The target was a DUF4287 domain-containing protein from the Terrabacteria group.

Target sequence: MAKSKAGSRSIKEETVKAKTGKGWDEWFSILDQWDVKEQGHTKTAAYLRSQYALSPWWSQAVTARYEWEHGLKQAESD

Starting antibody Fv, numbered sequentially along each chain: VH: EVQLVQSGAEVKKPGASVKVSCKASGFTFAVMDMHWVRQRPGQGLEWIGWIYPIDGKTMFDPKFQGKARITVDASISTAYLELSRLRSDDTAVYYCSRVGLNYWGQGTLVTVSS VL: AVVMTQTPLSLPVTLGQPASISCKSSQSLLDSEGYNSLNWFQQRPGQSPKRLIYLGDSRDSGVPDRFSGSGSGTDFTLKISRVEAEDLGVYYCWQSMGGRITFGQGTKLEIK

Folding the sequences together gives this model.
């Protein structure tokens, strides 16, 4: 599967904190408690917009970064 | 198991202040916004605000700006609501809840009477 | 501020029959991906609120399938297909857009 947010994997800690108010470890701790695997990408991004007021772009970037770091969206193209 | 356990009922006179606590367990407290909501007798729910425990950032309903103060002590996984200059119409049950509002404390009755 | 308006405010029911509650928002709650920032609570007498529905139509864990959420944009409905005694209480819709929360007035579901 092609990576939907290839640039988000290179986004530094200070950038995500400045733009979203939280660092990567904070976002990962939040999403660890959401069950991203069961909920899926689009619902996870929607939850981040709805409950955490993330912008559409950042909701996708945070979700995608989490999935890549946790092996949920790695190059398992099938 | 997620739990939110609040401090006990309070009786106050008009003009006083009150501080209600909410101790959390069963989740990573530091990264979850903590909300406060009140319910006056026989009435609906009113959102007060939230706090992000890591950096202490808050957001309030304008009605409670300057009236309510929300703080945390992350070392004991506890959020606090402080209300100042209490009036009789501040009599209500005060609830804490975690972001998403899917887990709630048991509520704390604050009674303000002369 | 986003204003949430529920109708009816009181809903007398007969056990075993369906019930339907309307919620209207002053602004659209629909995002660009087709999800609505609309949620429903149940509050049984003497208890804390309990989330039933989030993102417009997603049931929370442990919520019976007789509860369903529907609607989009500004108009939403909570339905109970067959009312049971434990369903009596007050139901609230609420929105969470922009990190601020507003609640509907509540709808009291009570026996005829």
């Amino acid at each position: 599967m092609a990576k939907s947010k290839a640039g988000s994997r290179s986004i530094k800690e200070e950038t995500v904190k400045a733009k979203t108010g939280k660092g990567w470890d904070e976002w990962f701790s939040i999403l660890d408690q959401w069950d991203v695997k069961e909920q899926g990408h689009t619902k996870t991004a929607a939850y981040l917009r709805s409950q955490y007021a993330l912008s559409p772009w950042w909701s996708q970037a945070v979700t995608a970064r989490y999935e890549w770091e946790h092996g949920l969206k790695q190059a398992e193209s099938d | 198991e997620v739990q939110l356990v609040q401090s006990g009922a309070e009786v106050k006179k008009p003009g006083a202040s009150v501080k209600v606590s909410c101790k959390a367990s069963g989740f990573t407290f530091a990264v979850m916004d903590m909300h406060w909501v009140r319910q006056r007798p026989g009435q609906g729910l009113e959102w007060i605000g939230w706090i992000y425990p890591i950096d202490g950032k808050t957001m309030f309903d304008p009605k409670f700006q300057g009236k309510a103060r929300i703080t945390v002590d992350a070392s004991i996984s506890t959020a606090y609501l402080e209300l100042s200059r209490l009036r009789s119409d501040d009599t209500a049950v005060y609830y804490c809840s975690r972001v998403g509002l899917n887990y709630w404390g048991q509520g704390t009755l604050v009674t303000v009477s002369s | 501020a986003v204003v949430m308006t529920q109708t009816p405010l009181s809903l007398p029911v007969t056990l075993g029959q369906p019930a339907s509650i309307s919620c209207k928002s002053s602004q659209s709650l629909l995002d660009s991906e087709g999800y609505n920032s609309l949620n429903w609570f149940q509050q049984r007498p003497g208890q804390s609120p309990k989330r039933l529905i989030y993102l417009g139509d997603s049931r929370d864990s442990g919520v019976p399938d007789r509860f369903s959420g529907s609607g989009s944009g500004t108009d939403f409905t909570l339905k109970i297909s067959r009312v049971e005694a434990e369903d009596l209480g007050v139901y609230y819709c609420w929105q969470s857009m922009g990190g601020r929360i507003t609640f509907g007035q509540g709808t009291k579901l009570e026996i005829k």

All structures and binding outcomes here were computed predictions, and none was measured.

## Heavy-chain G100R

The starting design served as the first parent, the best design so far. Its heavy-chain G100, in CDR-H3, only grazed target Y47 and Q51. G100R presumably made the mutant a far weaker binder than the parent and was dropped. No reliable pose emerged, so the contacts offered no explanation, though arginine may have been too large for a space occupied by glycine.

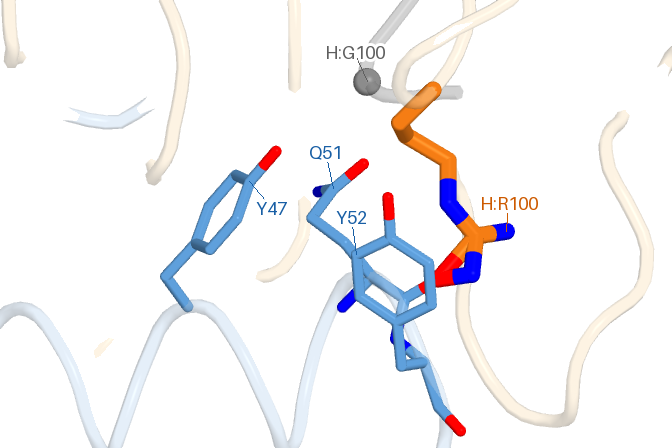
Heavy-chain G100R is shown by target Y47, Q51 and Y52, with the old side chain gray, the new one orange and target residues blue. These views use one predicted model apiece and draw its polar contacts as dashes; the text counts only contacts that most of the models share.

## Light-chain L55I

L55I changed a CDR-L2 leucine that rested against target K43 and A46. The mutant was thought to be less able to bind and was set aside. Its pose was too uncertain to read. Isoleucine branches closer to the backbone than leucine, and that shape may have fitted the helix less well.

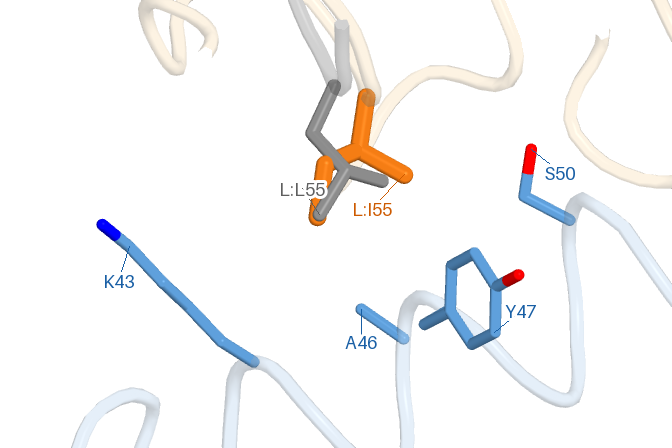
Light-chain L55I is shown by target K43, A46, Y47 and S50.

## Heavy-chain T28P

T28P replaced a CDR-H1 threonine that hydrogen-bonded to target Q33, partly through backbone. The mutant was probably a better binder and became the parent. Proline gave up that bonding and lay against Q33, which gained a hydrogen bond from heavy-chain R98. The ring may have both supplied a packing surface and steadied the loop.

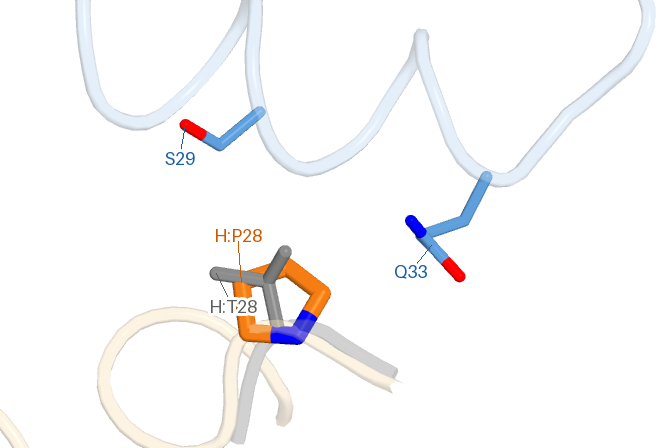
Heavy-chain T28P is shown by target S29 and Q33.

## Light-chain S37N

S37N enlarged a CDR-L1 serine that touched and hydrogen-bonded to target S50. Here the change lowered predicted binding and was not kept. Asparagine preserved both interactions, but light-chain S96 lost a hydrogen bond to S50. The larger side chain probably disturbed the close polar network around that target serine.

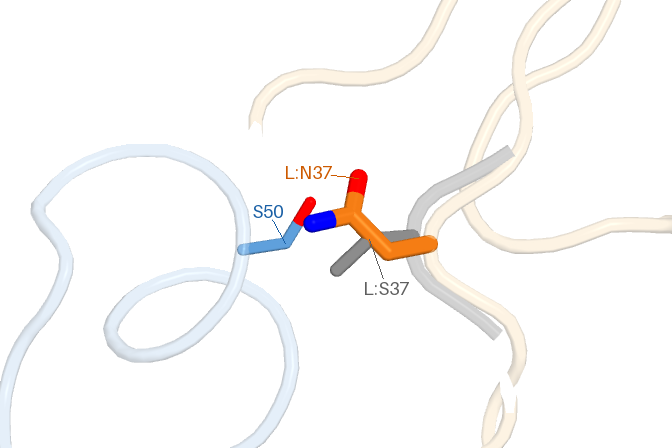
Light-chain S37N is shown by target S50.

## Light-chain D31W

D31W replaced a CDR-L1 aspartate that formed a salt bridge with target R49. The predicted outcome against the parent was a loss, and the change was discarded. Tryptophan reached target A45, A46 and R49, while light-chain E33 shifted from R49 to T42 and light-chain Y54 met K43. Hydrogen bonds from light-chain Y35 to T42 and heavy-chain R98 to Q33 disappeared, suggesting that the bulky ring displaced its surroundings.

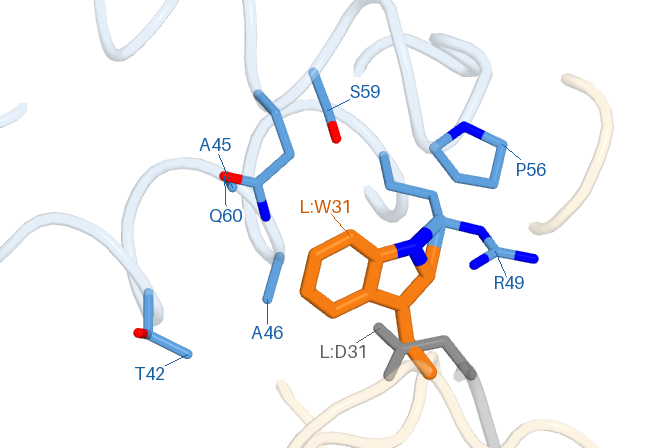
Light-chain D31W is shown with nearby target residues including T42, A45, A46 and R49.

## Light-chain D31F

D31F put a different aromatic residue in place of the aspartate paired with target R49. It presumably made the mutant superior to the parent in binding and was carried forward. Phenylalanine lay against target R49 and S50. Light-chain Y35 again lost its hydrogen bond to T42, but light-chain E33 reached T42 without leaving R49, and heavy-chain R98 held on to Q33. Arginine offers a flat, partly nonpolar surface, which the smaller ring apparently used with less disruption than tryptophan.

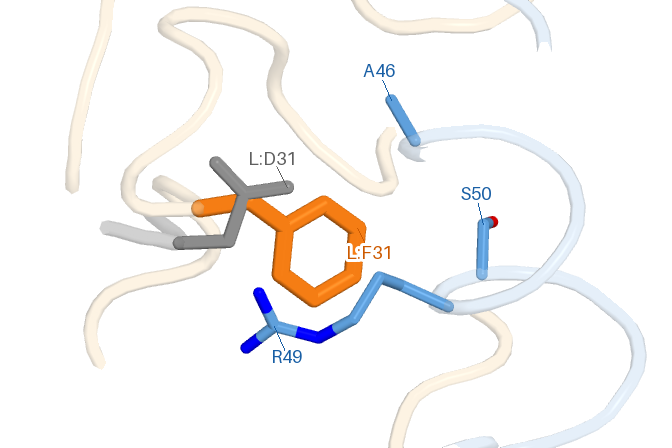
Light-chain D31F is shown by target A46, R49 and S50.

## Heavy-chain V31R

V31R changed a CDR-H1 valine nestled against target E26, S29 and I30. The mutant was expected to bind less well, so valine stayed. Arginine formed a salt bridge with target D25 and hydrogen bonds to S29 and the D25 backbone, and heavy-chain D33 paired with target K22. However, neither position 31 nor heavy-chain M32 still touched I30. Exposed polar contacts probably could not repay the loss of that hydrophobic packing.

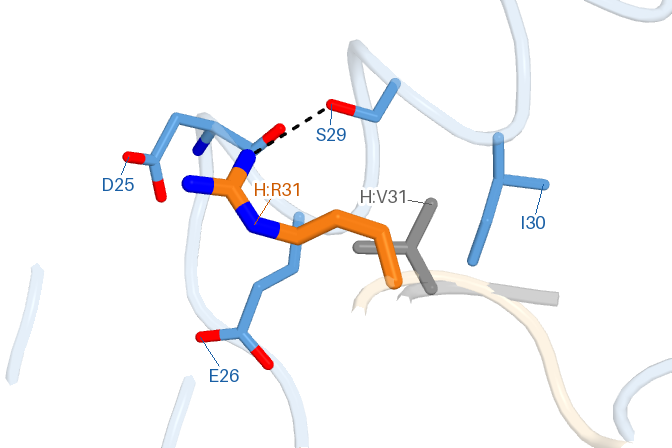
Heavy-chain V31R is shown by target D25, E26, S29 and I30.

## Heavy-chain I54T

I54T shortened a CDR-H2 isoleucine that leaned on target E26. This was probably a neutral change for binding, and the parent was retained. Threonine hardly reached E26, suggesting that the original contact had contributed little.

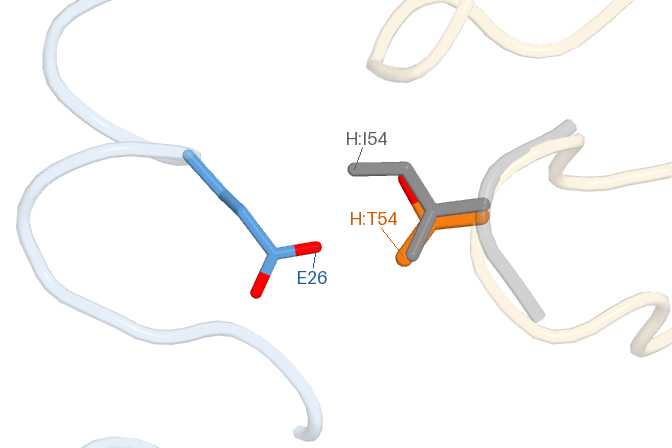
Heavy-chain I54T is shown by target E26.

## Heavy-chain Y52M

Y52M replaced a CDR-H2 tyrosine that lay against target K22 and hydrogen-bonded to E26. Here the change reduced modelled binding and was dropped. Methionine touched target G21 and K22 but made no bond to E26. Among other shifts, heavy-chain D33 paired with K22, and target S29 traded heavy-chain V31 for P28. Packing alone apparently could not replace a ring that also placed a hydroxyl at the glutamate.

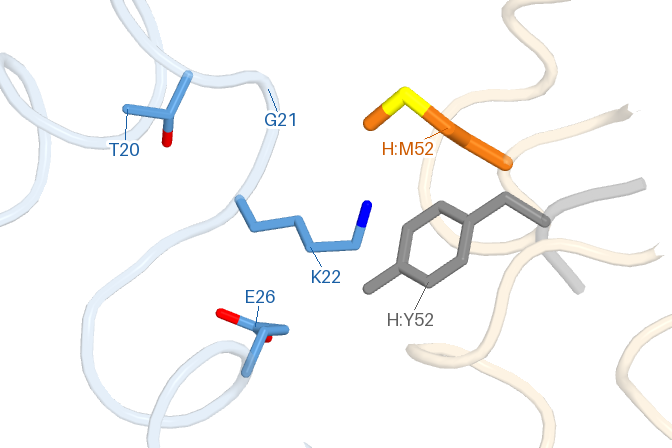
Heavy-chain Y52M is shown by target T20, G21, K22 and E26.

## Light-chain G99R

G99R added a long side chain in CDR-L3, where glycine had only brushed target A53. The predicted outcome was a large gain, and this mutant became the parent. Arginine stretched against target Y52 and A53, and light-chain L55 gained contact with W34. The added packing probably outweighed any repulsion from the nearby, equally positive target K22. Arginine thus seemed to help through its reach, with no salt bridge involved.

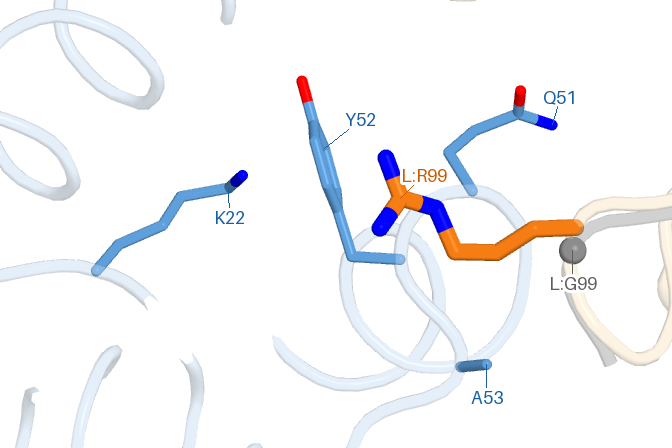
Light-chain G99R is shown by target K22, Q51, Y52 and A53.

## Light-chain S32T

S32T added a methyl group to a CDR-L1 serine that hydrogen-bonded to target R49. It presumably left binding on par with the parent and was not adopted. Threonine kept the bond, so the shared hydroxyl seemed to do the work at this position.

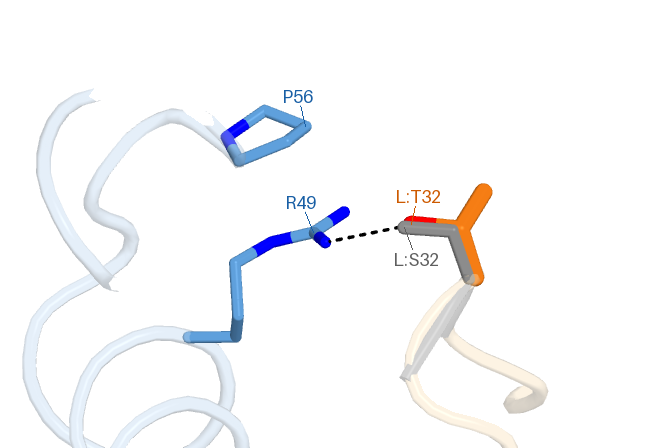
Light-chain S32T is shown by target R49 and P56.

## Heavy-chain P28S

P28S replaced the CDR-H1 proline resting on target Q33. The mutant was thought to be far less able to bind, and proline was retained. Serine made only faint contact with Q33, and light-chain L55 lost target W34. A change felt in the other chain suggested that proline helped set how the whole Fv sat on the target.

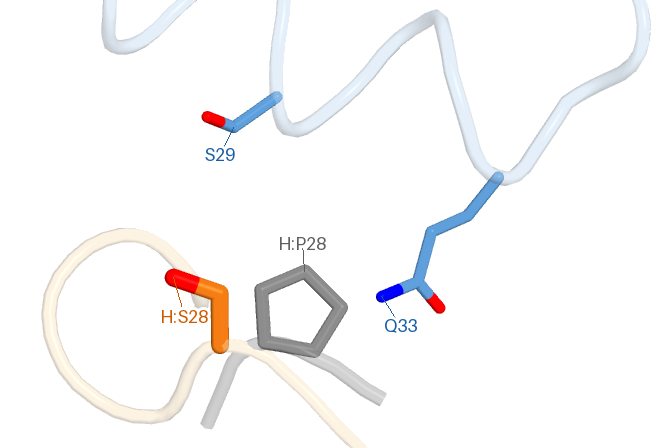
Heavy-chain P28S is shown by target S29 and Q33.

## Light-chain Y54H

Y54H changed a framework tyrosine that touched target W34 and hydrogen-bonded to Q39. It probably made little difference to binding, and the parent stood. Histidine stayed against W34 but lost the bond to Q39, which suggested that the ring contact mattered more.

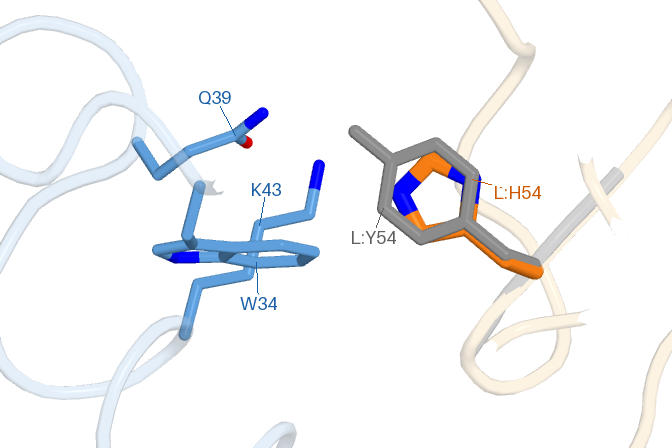
Light-chain Y54H is shown by target W34, Q39 and K43.

## Heavy-chain P28E

P28E put a charged residue in place of the proline beside target Q33. Here the change sharply lowered predicted binding and was discarded. Position 28 regained a backbone hydrogen bond to Q33, but light-chain S32 lost its bond to R49, light-chain E33 its packing there, and light-chain L55 its contact with W34. With threonine, serine and glutamate all trailing proline, the rigid ring seemed worth more than hydrogen bonding.

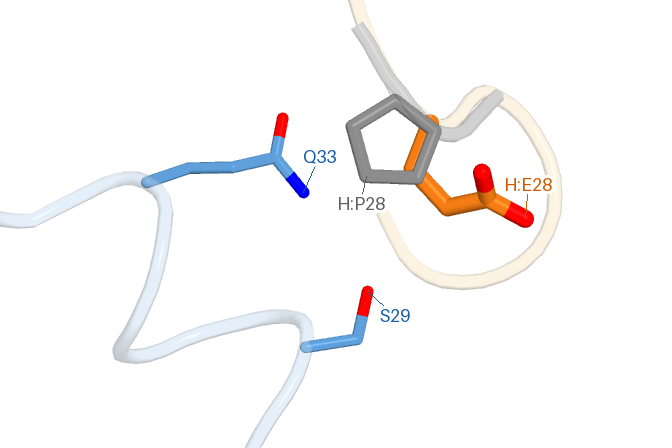
Heavy-chain P28E is shown by target S29 and Q33.

## Light-chain E33A

E33A trimmed a CDR-L1 glutamate that touched target T42 and R49 and formed a salt bridge with the latter. The computed outcome was a loss in binding, so glutamate stayed. Alanine made no lasting target contact, although heavy-chain Y52 gained packing against E26. With light-chain D31 already replaced, the mutant had no acid left paired with R49, which likely explained the decline.

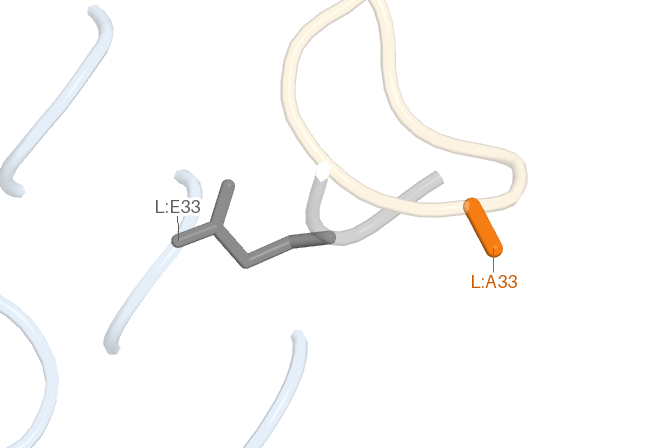
Light-chain E33A is shown with the old binder laid onto the new pose and no target residue close enough to draw.

## Heavy-chain V99F

V99F enlarged a CDR-H3 valine that sat against target Y52. It presumably made the mutant far inferior to the parent in binding and was dropped. Phenylalanine touched target Y47, Q51 and Y52, but heavy-chain G100 lost its backbone hydrogen bond to Q51, and light-chain E33 no longer packed against R49. Together with G100R, this suggested that CDR-H3 had little room for bulk.

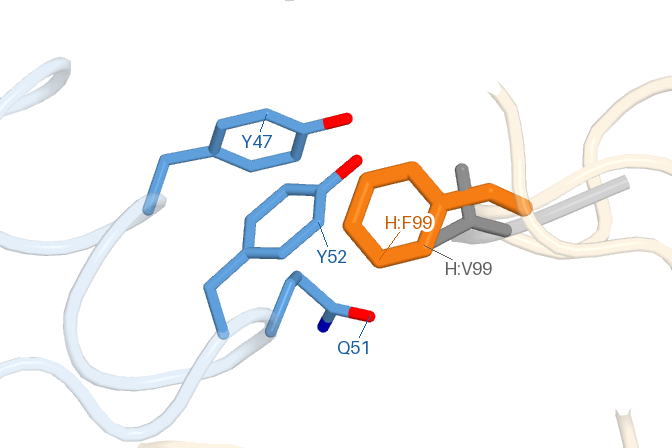
Heavy-chain V99F is shown by target Y47, Q51 and Y52.

## Heavy-chain Y52S

Y52S shortened the CDR-H2 tyrosine that touched target K22 and hydrogen-bonded to E26. The mutant was expected to be less able to bind and was not kept. Serine made no stable target contact. Heavy-chain I54 reached K22 and P28 reached S29, but heavy-chain V31 lost S29 and M32 lost I30. Given the methionine result, this position apparently needed both tyrosine's reach and its hydroxyl.

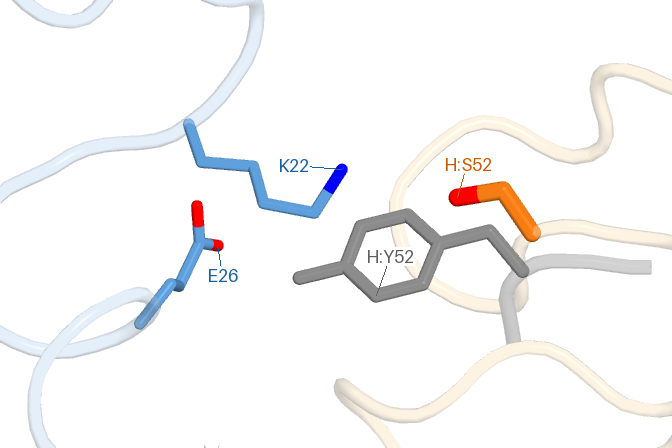
Heavy-chain Y52S is shown by target K22 and E26.

## What the predictions favored

The best design combined heavy-chain T28P with light-chain D31F and G99R. It had a confidently modelled interface and was predicted to bind far better than the starting design.

Final sequence: VH: EVQLVQSGAEVKKPGASVKVSCKASGFPFAVMDMHWVRQRPGQGLEWIGWIYPIDGKTMFDPKFQGKARITVDASISTAYLELSRLRSDDTAVYYCSRVGLNYWGQGTLVTVSS VL: AVVMTQTPLSLPVTLGQPASISCKSSQSLLFSEGYNSLNWFQQRPGQSPKRLIYLGDSRDSGVPDRFSGSGSGTDFTLKISRVEAEDLGVYYCWQSMGRRITFGQGTKLEIK

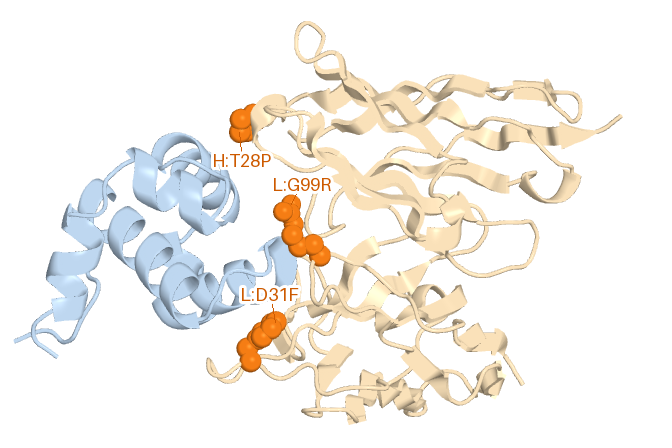
The final complex is shown with the target pale blue, the binder pale orange and the changed side chains as orange spheres.

On the heavy chain, the predictions favored proline at 28 against target Q33, compact hydrophobic V31 against I30, and Y52 spanning K22 and E26. Heavy-chain V99 and G100 did best left small beside target Y52 and Q51.

On the light chain, they favored surrounding target R49 with a modest aromatic ring at 31, a hydroxyl at 32 and an acid at 33. They also favored small S37 at target S50, leucine at 55 against W34, K43 and A46, and a long arginine at 99 against Y52 and A53. Light-chain 54 accepted either ring tested, and heavy-chain 54 tolerated threonine.

The changes to avoid were added bulk in CDR-H3, side chains that unsettled their neighbours' hydrogen bonds, and polar contacts gained at the expense of packing against target I30 or Q33.